Tuning a minibinder against a Reyranella LprI family protein

The binder covers two stretches of the target, a lysozyme inhibitor LprI family protein from Reyranella sp. One is an N-terminal helix rich in alanine and leucine, with arginines near its start. The other is a patch of aromatic and aliphatic side chains from later helices, bordered by a glycine-rich loop.

Target sequence: MINSKRTTSLRAALAAAISGLLATASLAADPPDKGCSQVQDYKEMVECHRLDAETTNAKVGEAYELLMKRLGASSAAEKLGQSQKAWLEYRSSYCAFMASANEGGSIVPTIHASCYARIARSRLHELEYQVDCKEGYLGCFRQR

Starting binder, 79 residues in three helices: MPPTKEELEEVERELREIYEEMMEEIEEKGGLSPEEVRKVMNRWAHKVAEEVMNEEGLNFEQYLAVAAYVRSLFEKLME

In silico complex, binder last:
């Protein structure tokens, strides 16, 4: 239970100490989540990441369903289905790994959501190449 | 701006007070495995990070860095 007697100086000193450490952290990071990265309130941050994960993963599902309809009953549809099943399993297990260092902390669902959104964006890029297949593109199936 | 020595000493003193409260919970529960103790440490460290975020306007990355720093300090105090 957090004691409410904490002074403002603890918070300011911690912020100052941590600011120096964060200056060197970005060299190998994925692109930042620009929508939620500016949020500076805990409750708003939690909600932002939750909604972002929900929205981005819904978009993946929509792109996938569109492609499955386009491909019909085909060996290509079967392969896309196998890839989607593997992707869902990858997302679940990798994001559980990412969150495990903080197990016990209240932020764990938010770490999960942030991870889900990032992975969904990568997958959406892949599927949108297929959705937006144009004449001359390689390795995709055009809308008839 | 790096923190002054005085600021760092104050931070450590305040975090030691929080550490003692955490240890009271651990002792009261009794019989916790090392994994269960680590989960309690994460819970307390993240409560600190939440307070700092809301009062100082940290972003998510800074929140996680504060939580990691506090957890590391608690681990050091327990050795």
């Amino acid at each position: 239970m957090i004691n409410s007697k904490r002074t403002t100086s603890l918070r300011a000193a911690l912020a100052a100490a941590i600011s120096g450490l964060l200056a060197t952290a970005s060299l190998a990071a994925d692109p930042p989540d620009k929508g939620c990265s500016q949020v500076q309130d805990y409750k708003e941050m939690v909600e932002c990441h939750r909604l972002d994960a929900e929205t981005t993963n819904a978009k993946v599902g929509e792109a996938y369903e569109l492609l499955m309809k386009r491909l019909g009953a085909s060996s290509a549809a079967e392969k896309l289905g196998q890839s989607q099943k593997a992707w869902l399993e990858y997302r679940s297990s990798y994001c559980a790994f990412m969150a495990s260092a903080n197990e016990g902390g209240s932020i764990v669902p938010t770490i999960h959501a942030s991870c889900y959104a990032r992975i969904a964006r990568s997958r959406l890029h892949e599927l949108e190449y297929q959705v937006d297949c144009k004449e001359g593109y390689l390795g995709c199936f055009r809308q008839r | 701006m790096p923190p002054t020595k005085e600021e760092l000493e104050e931070v450590e003193r305040e975090l030691r007070e929080i550490y003692e409260e955490m240890m009271e919970e651990i002792e009261e529960k009794g019989g916790l495995s090392p994994e269960e103790v680590r989960k309690v440490m994460n819970r307390w460290a993240h409560k600190v990070a939440e307070e700092v975020m809301n009062e100082e306007g940290l972003n998510f990355e800074q929140y996680l860095a504060v939580a990691a720093y506090v957890r590391s300090l608690f681990e050091k105090l327990m050795e």

All structures and binding outcomes here are computational estimates, and none has been measured. Each step makes one or two replacements in the binder and is compared with the best design so far.

Step 1. N59T is predicted to bind more tightly. In the binder loop between helices 2 and 3, asparagine and threonine alike only graze target Ser37, Val39 and Gln40. Binder Phe60 gains a contact with target Ser114, but hydrogen bonds to target Ser9, Gln40 and Tyr42 disappear, so the contacts do not clearly explain the gain. Thr59 is carried forward.

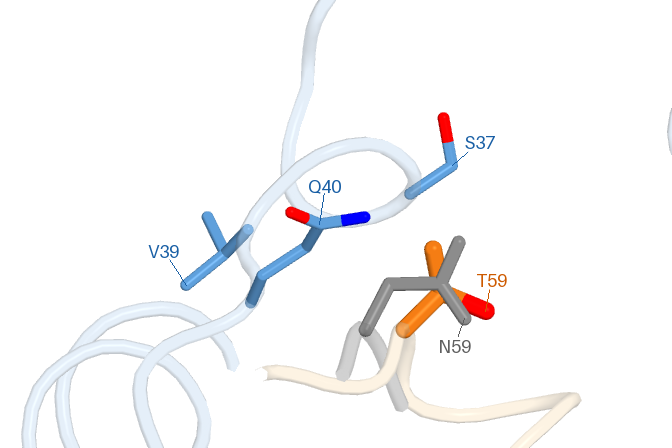
N59T beside target Ser37, Val39 and Gln40, with the old side chain in gray, the new one in orange and target residues in blue. Dashes in these pictures mark polar contacts in a single prediction; the text follows the consensus of the predictions, so the two can differ.

Step 2. P3D/F60V is predicted to bind far more weakly. Binder Pro3 normally rests on target Ala17, while Phe60, on binder helix 3, nestles among target Met45, His49, Thr110, Ile111 and Ser114. The variant cannot be placed reliably on the target. Valine is probably too small to fill the ring's space, although Asp3 may share the blame. Both replacements are dropped.

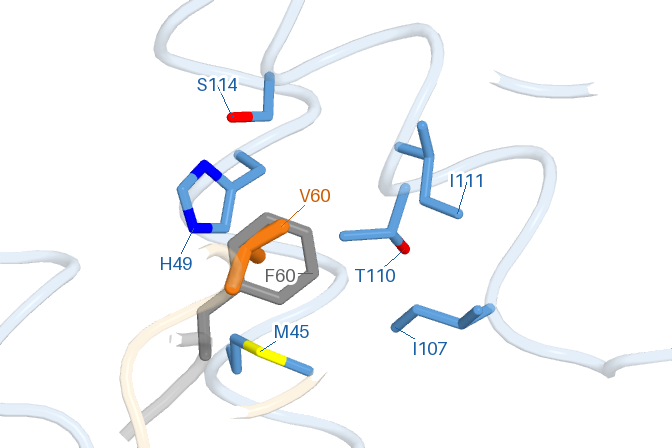
F60V among target Met45, His49, Ile107, Thr110, Ile111 and Ser114.

Step 3. V11A/V70I leaves predicted binding about the same. On binder helix 1, Val11 touches target Ala13 and Leu14, whereas Ala11 meets Ser9 and Leu10. On helix 3, Ile70 reaches target Leu14, where Val70 had no lasting contact. The larger side chain may compensate for the smaller one, and neither is kept.

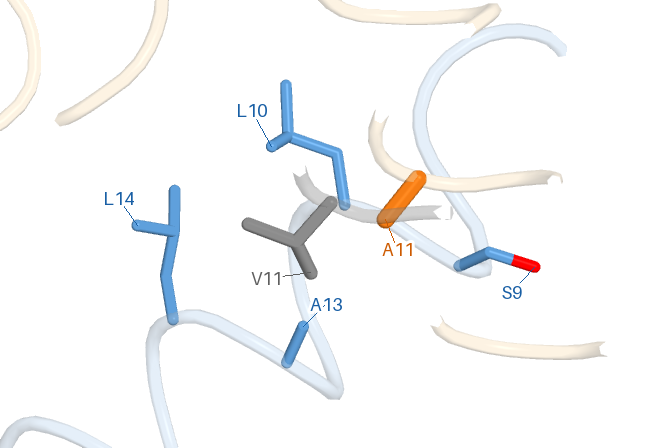
V11A near target Ser9, Leu10, Ala13 and Leu14.

Step 4. E50Q/V52L performs on a par with the best design so far in silico. Both positions lie on binder helix 2. Gln50 leans on target Tyr42 as glutamate did, and position 52 goes from touching target Leu14 and Ala15 to touching Arg11, Leu14 and Ile18. There seems to be room for a larger hydrophobic residue but no clear reward, and the pair is set aside.

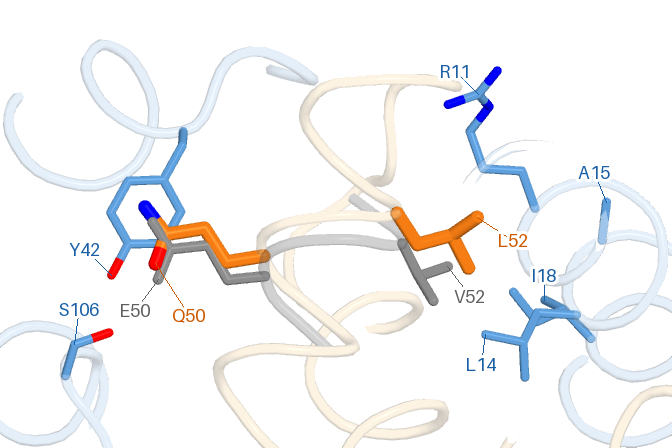
E50Q/V52L with target Arg11, Leu14, Ala15, Ile18 and Tyr42.

Step 5. E50V makes little difference to predicted binding. Valine lies against target Tyr42 just as glutamate and glutamine do, suggesting that this contact needs some side-chain surface more than it needs a charge. The binder retains Glu50.

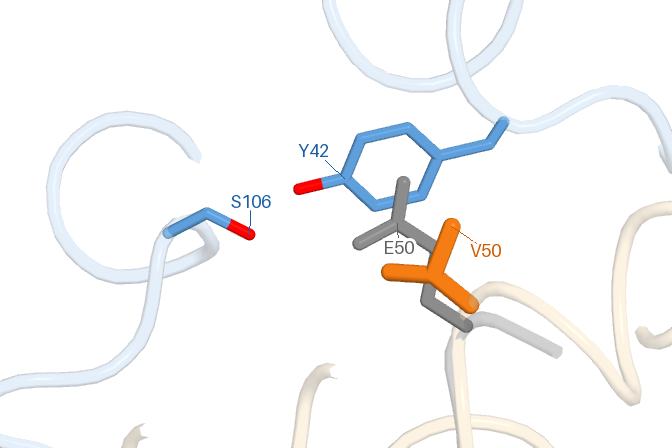
E50V next to target Tyr42 and Ser106.

Step 6. F60Y underperforms by a wide margin in silico. No dependable model of the complex emerges, even though tyrosine adds only a hydroxyl group. The largely nonpolar pocket around target Met45 and Ile111 probably lacks either the room or a well-placed hydrogen-bond partner for it. Binder Phe60 stays.

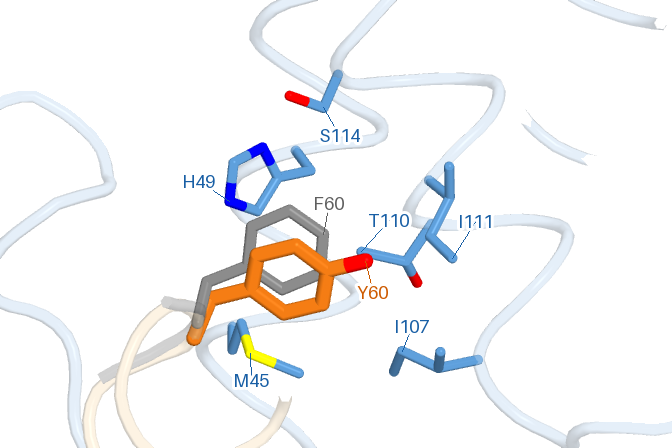
F60Y laid onto the earlier design's pose, among target Met45, His49, Ile107, Thr110, Ile111 and Ser114.

Step 7. E10W is predicted to bind about equally well. At this position on binder helix 1, neither residue holds a consistent target contact in the designs compared, and binder Val11 slips off target Ala13. A large ring presumably adds little without a surface to cover. The replacement is not adopted.

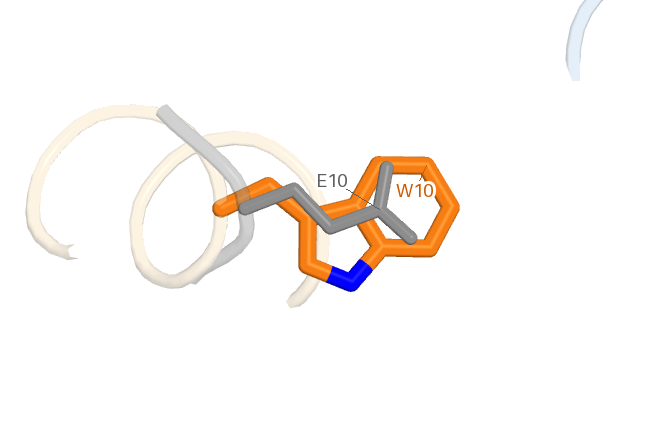
E10W with the old binder laid onto the new pose and no target residue close enough to draw.

Step 8. R43E/L58F is predicted to bind much worse. Beforehand, Arg43 on binder helix 2 brushes target Gly104 and Gly105, and binder loop residue Leu58 skims target Ala15, Ser19, Val39 and Gln40. Afterward, the binder's placement is uncertain. The new negative charge might repel target Glu103, or the ring might crowd the loop, but the effects cannot be separated. Both replacements are discarded.

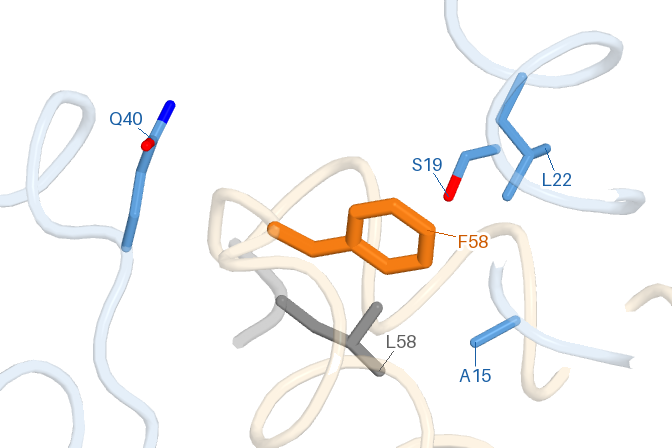
L58F near target Ala15, Ser19, Leu22 and Gln40.

Step 9. With V52N, the design is predicted to bind more weakly. Binder Val52 sits against target Leu14 and Ala15, while asparagine meets Arg11 and Leu14. Hydrogen bonds gained elsewhere do not make up the difference. Since leucine was tolerated in step 4, the likely cost is holding a polar amide against a nonpolar surface. Val52 remains.

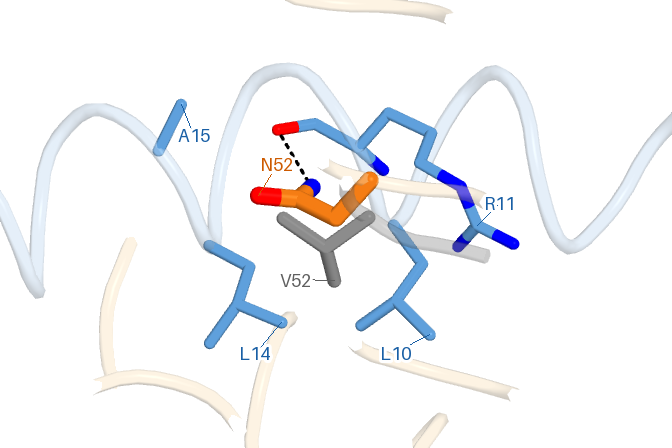
V52N beside target Leu10, Arg11, Leu14 and Ala15.

Step 10. Q62T/Y63F comes out roughly level in silico. On binder helix 3, Gln62 only grazes target Ser19 and Gln40, whereas Thr62 settles against Leu22. Binder Phe63 preserves the tyrosine's contacts with target Tyr42 and Ile107, so the hydroxyl appears dispensable. New hydrogen bonds from binder His46 and Glu50 bring no evident net benefit, and the pair is not retained.

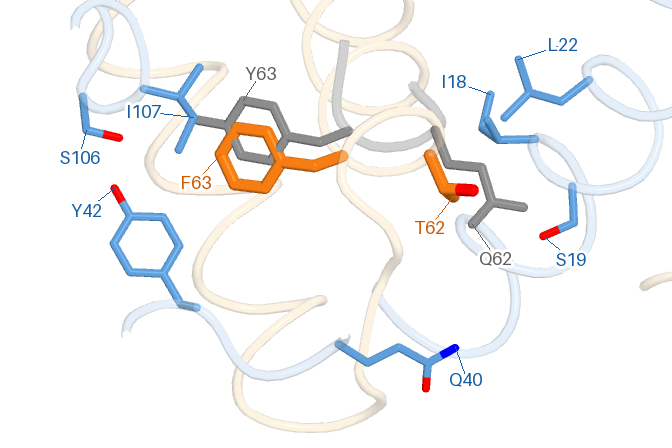
Q62T/Y63F with target Ser19, Leu22, Gln40, Tyr42 and Ile107.

Step 11. E7A/L58S is predicted to bind worse. Position 7 on binder helix 1 loses its faint contact with target Ala13. Binder Ser58 stays near target Val39 and Gln40 but lacks leucine's reach toward Ala15 and Ser19, and binder Met53 parts from target Asp41. Together with step 8, this hints that leucine helps shape the binder loop, though neither step changes it alone. The pair is rejected.

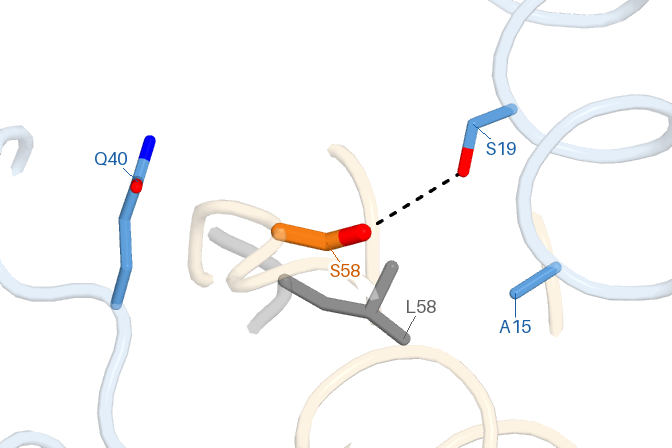
L58S near target Ala15, Ser19 and Gln40.

Step 12. H46F underperforms severely in silico. His46, on binder helix 2, hydrogen-bonds to target Asn102 and fits against Gly105 and Ile107. With phenylalanine, no trustworthy bound arrangement is found. A bulkier ring that cannot make this hydrogen bond is probably a poor match for the polar target loop, and it is not kept.

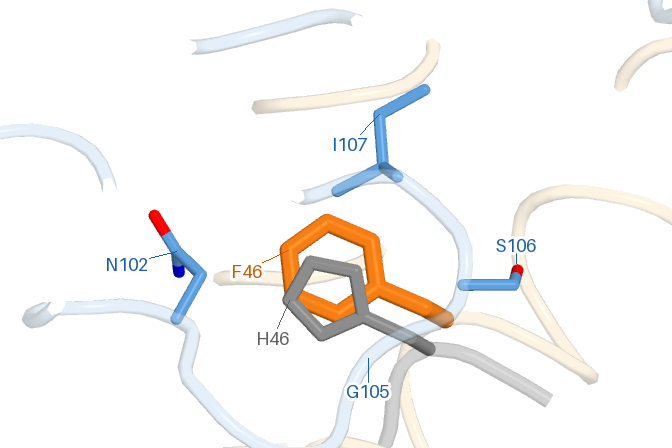
H46F beside target Asn102, Gly105, Ser106 and Ile107.

Step 13. E55N/G57E is predicted to bind far more weakly. Glu55 on binder helix 2 lies against target Arg11, and Gly57 in the following loop lightly meets target Gln40. The variant's complex is too uncertain to inspect. Removing an acid beside arginine could hurt, as could losing a glycine that lets the backbone turn sharply. Neither replacement goes forward.

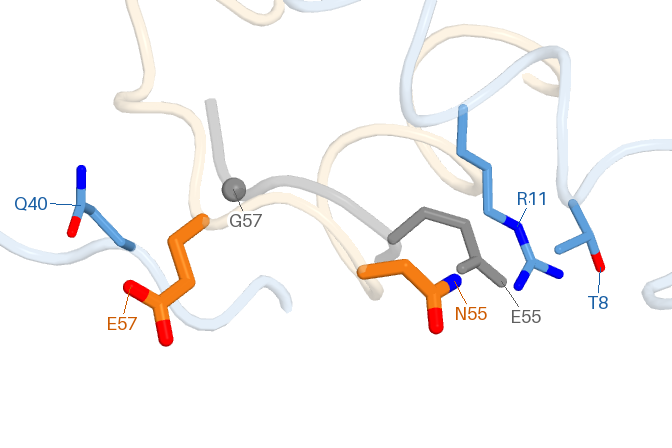
E55N/G57E with target Thr8, Arg11 and Gln40.

Step 14. L15I/H46N is predicted to bind far more tightly. Binder Asn46 keeps histidine's hydrogen bond to target Asn102 and its contacts with Gly105 and Ile107, while adding hydrogen bonds to the backbone of target Ser106 and Ile107. Binder Leu64 also gains a contact with target Ile107. On helix 1, Ile15 just reaches target Leu10, where Leu15 had no regular partner. The compact amide, able to donate and accept hydrogen bonds, is a plausible cause, but neither replacement is tested alone. Both are carried forward.

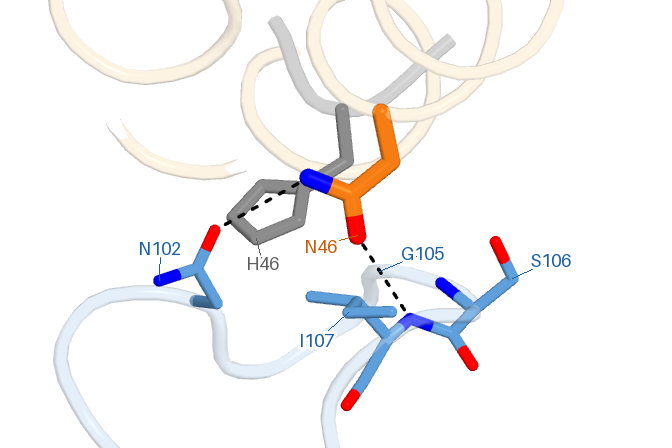
H46N beside target Asn102, Gly105, Ser106 and Ile107.

Step 15. P3E/E56L greatly underperforms the best design so far in silico. Binder Glu3 gives up proline's contacts with target Ala16 and Ala17. At the end of helix 2, Leu56 still touches target Ala15 but loses glutamate's contact with Arg11. The hydrogen bond from binder Asn46 to target Asn102 also vanishes. Lost nonpolar contact and lost charge attraction may both contribute, and the pair is dropped.

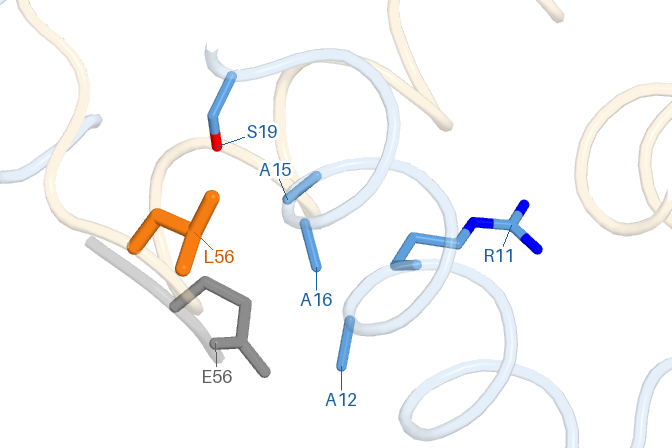
E56L near target Arg11, Ala12, Ala15, Ala16 and Ser19.

Step 16. L64V is predicted to bind much worse. Leu64 on binder helix 3 presses against target Ile107 and Ile111, whereas valine makes no sustained contact. Being one carbon shorter, it apparently cannot span the gap to this hydrophobic patch. Leu64 stays.

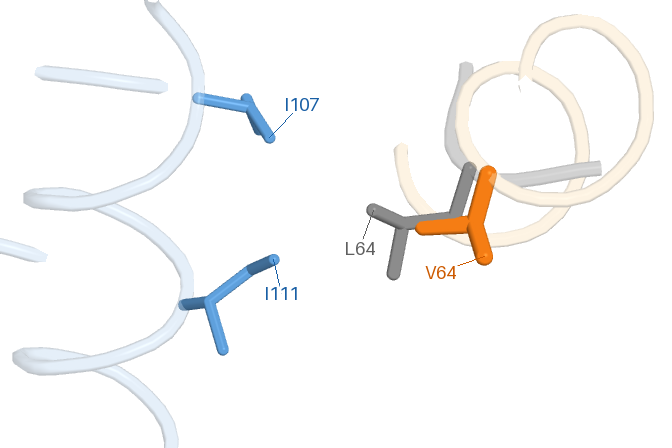
L64V opposite target Ile107 and Ile111.

The best design overall comes from step 14, carries L15I/H46N/N59T, and is predicted to bind far more tightly than the starting binder.

Final sequence: MPPTKEELEEVEREIREIYEEMMEEIEEKGGLSPEEVRKVMNRWANKVAEEVMNEEGLTFEQYLAVAAYVRSLFEKLME

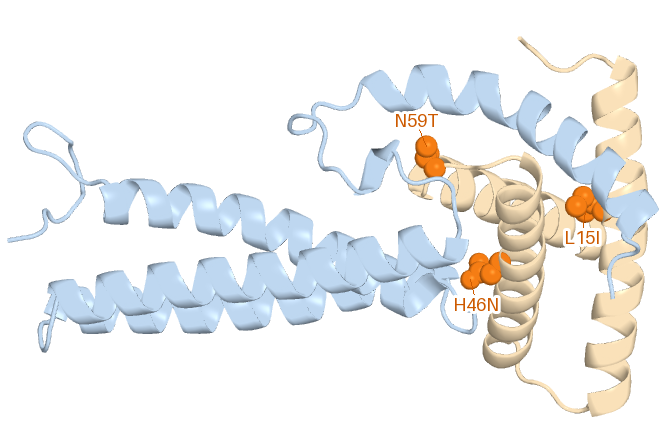
The whole final complex, with the target in pale blue, the binder in pale orange and side chains that differ from the start as orange spheres.

Against this target, the predictions favor a closely fitted hydrophobic center: binder Phe60 in the pocket around target Met45 and Ile111, Leu64 reaching target Ile107 and Ile111, and an aromatic ring at binder position 63 against target Tyr42. Beside it, they favor a compact hydrogen-bonding residue at binder position 46 to engage target Asn102 and the nearby backbone. The best combination has asparagine there, with Ile15 and Thr59.

Along the target's N-terminal helix, the models prefer a nonpolar residue at binder position 52. Paired replacements suggest, less firmly, keeping binder Glu55 and Glu56 near target Arg11 and preserving binder Pro3, Gly57 and Leu58. Binder positions 10 and 50 tolerate the changes tried. The predictions argue most clearly against adding a hydroxyl to Phe60, shortening Leu64, putting a nonpolar ring at position 46 or making position 52 polar.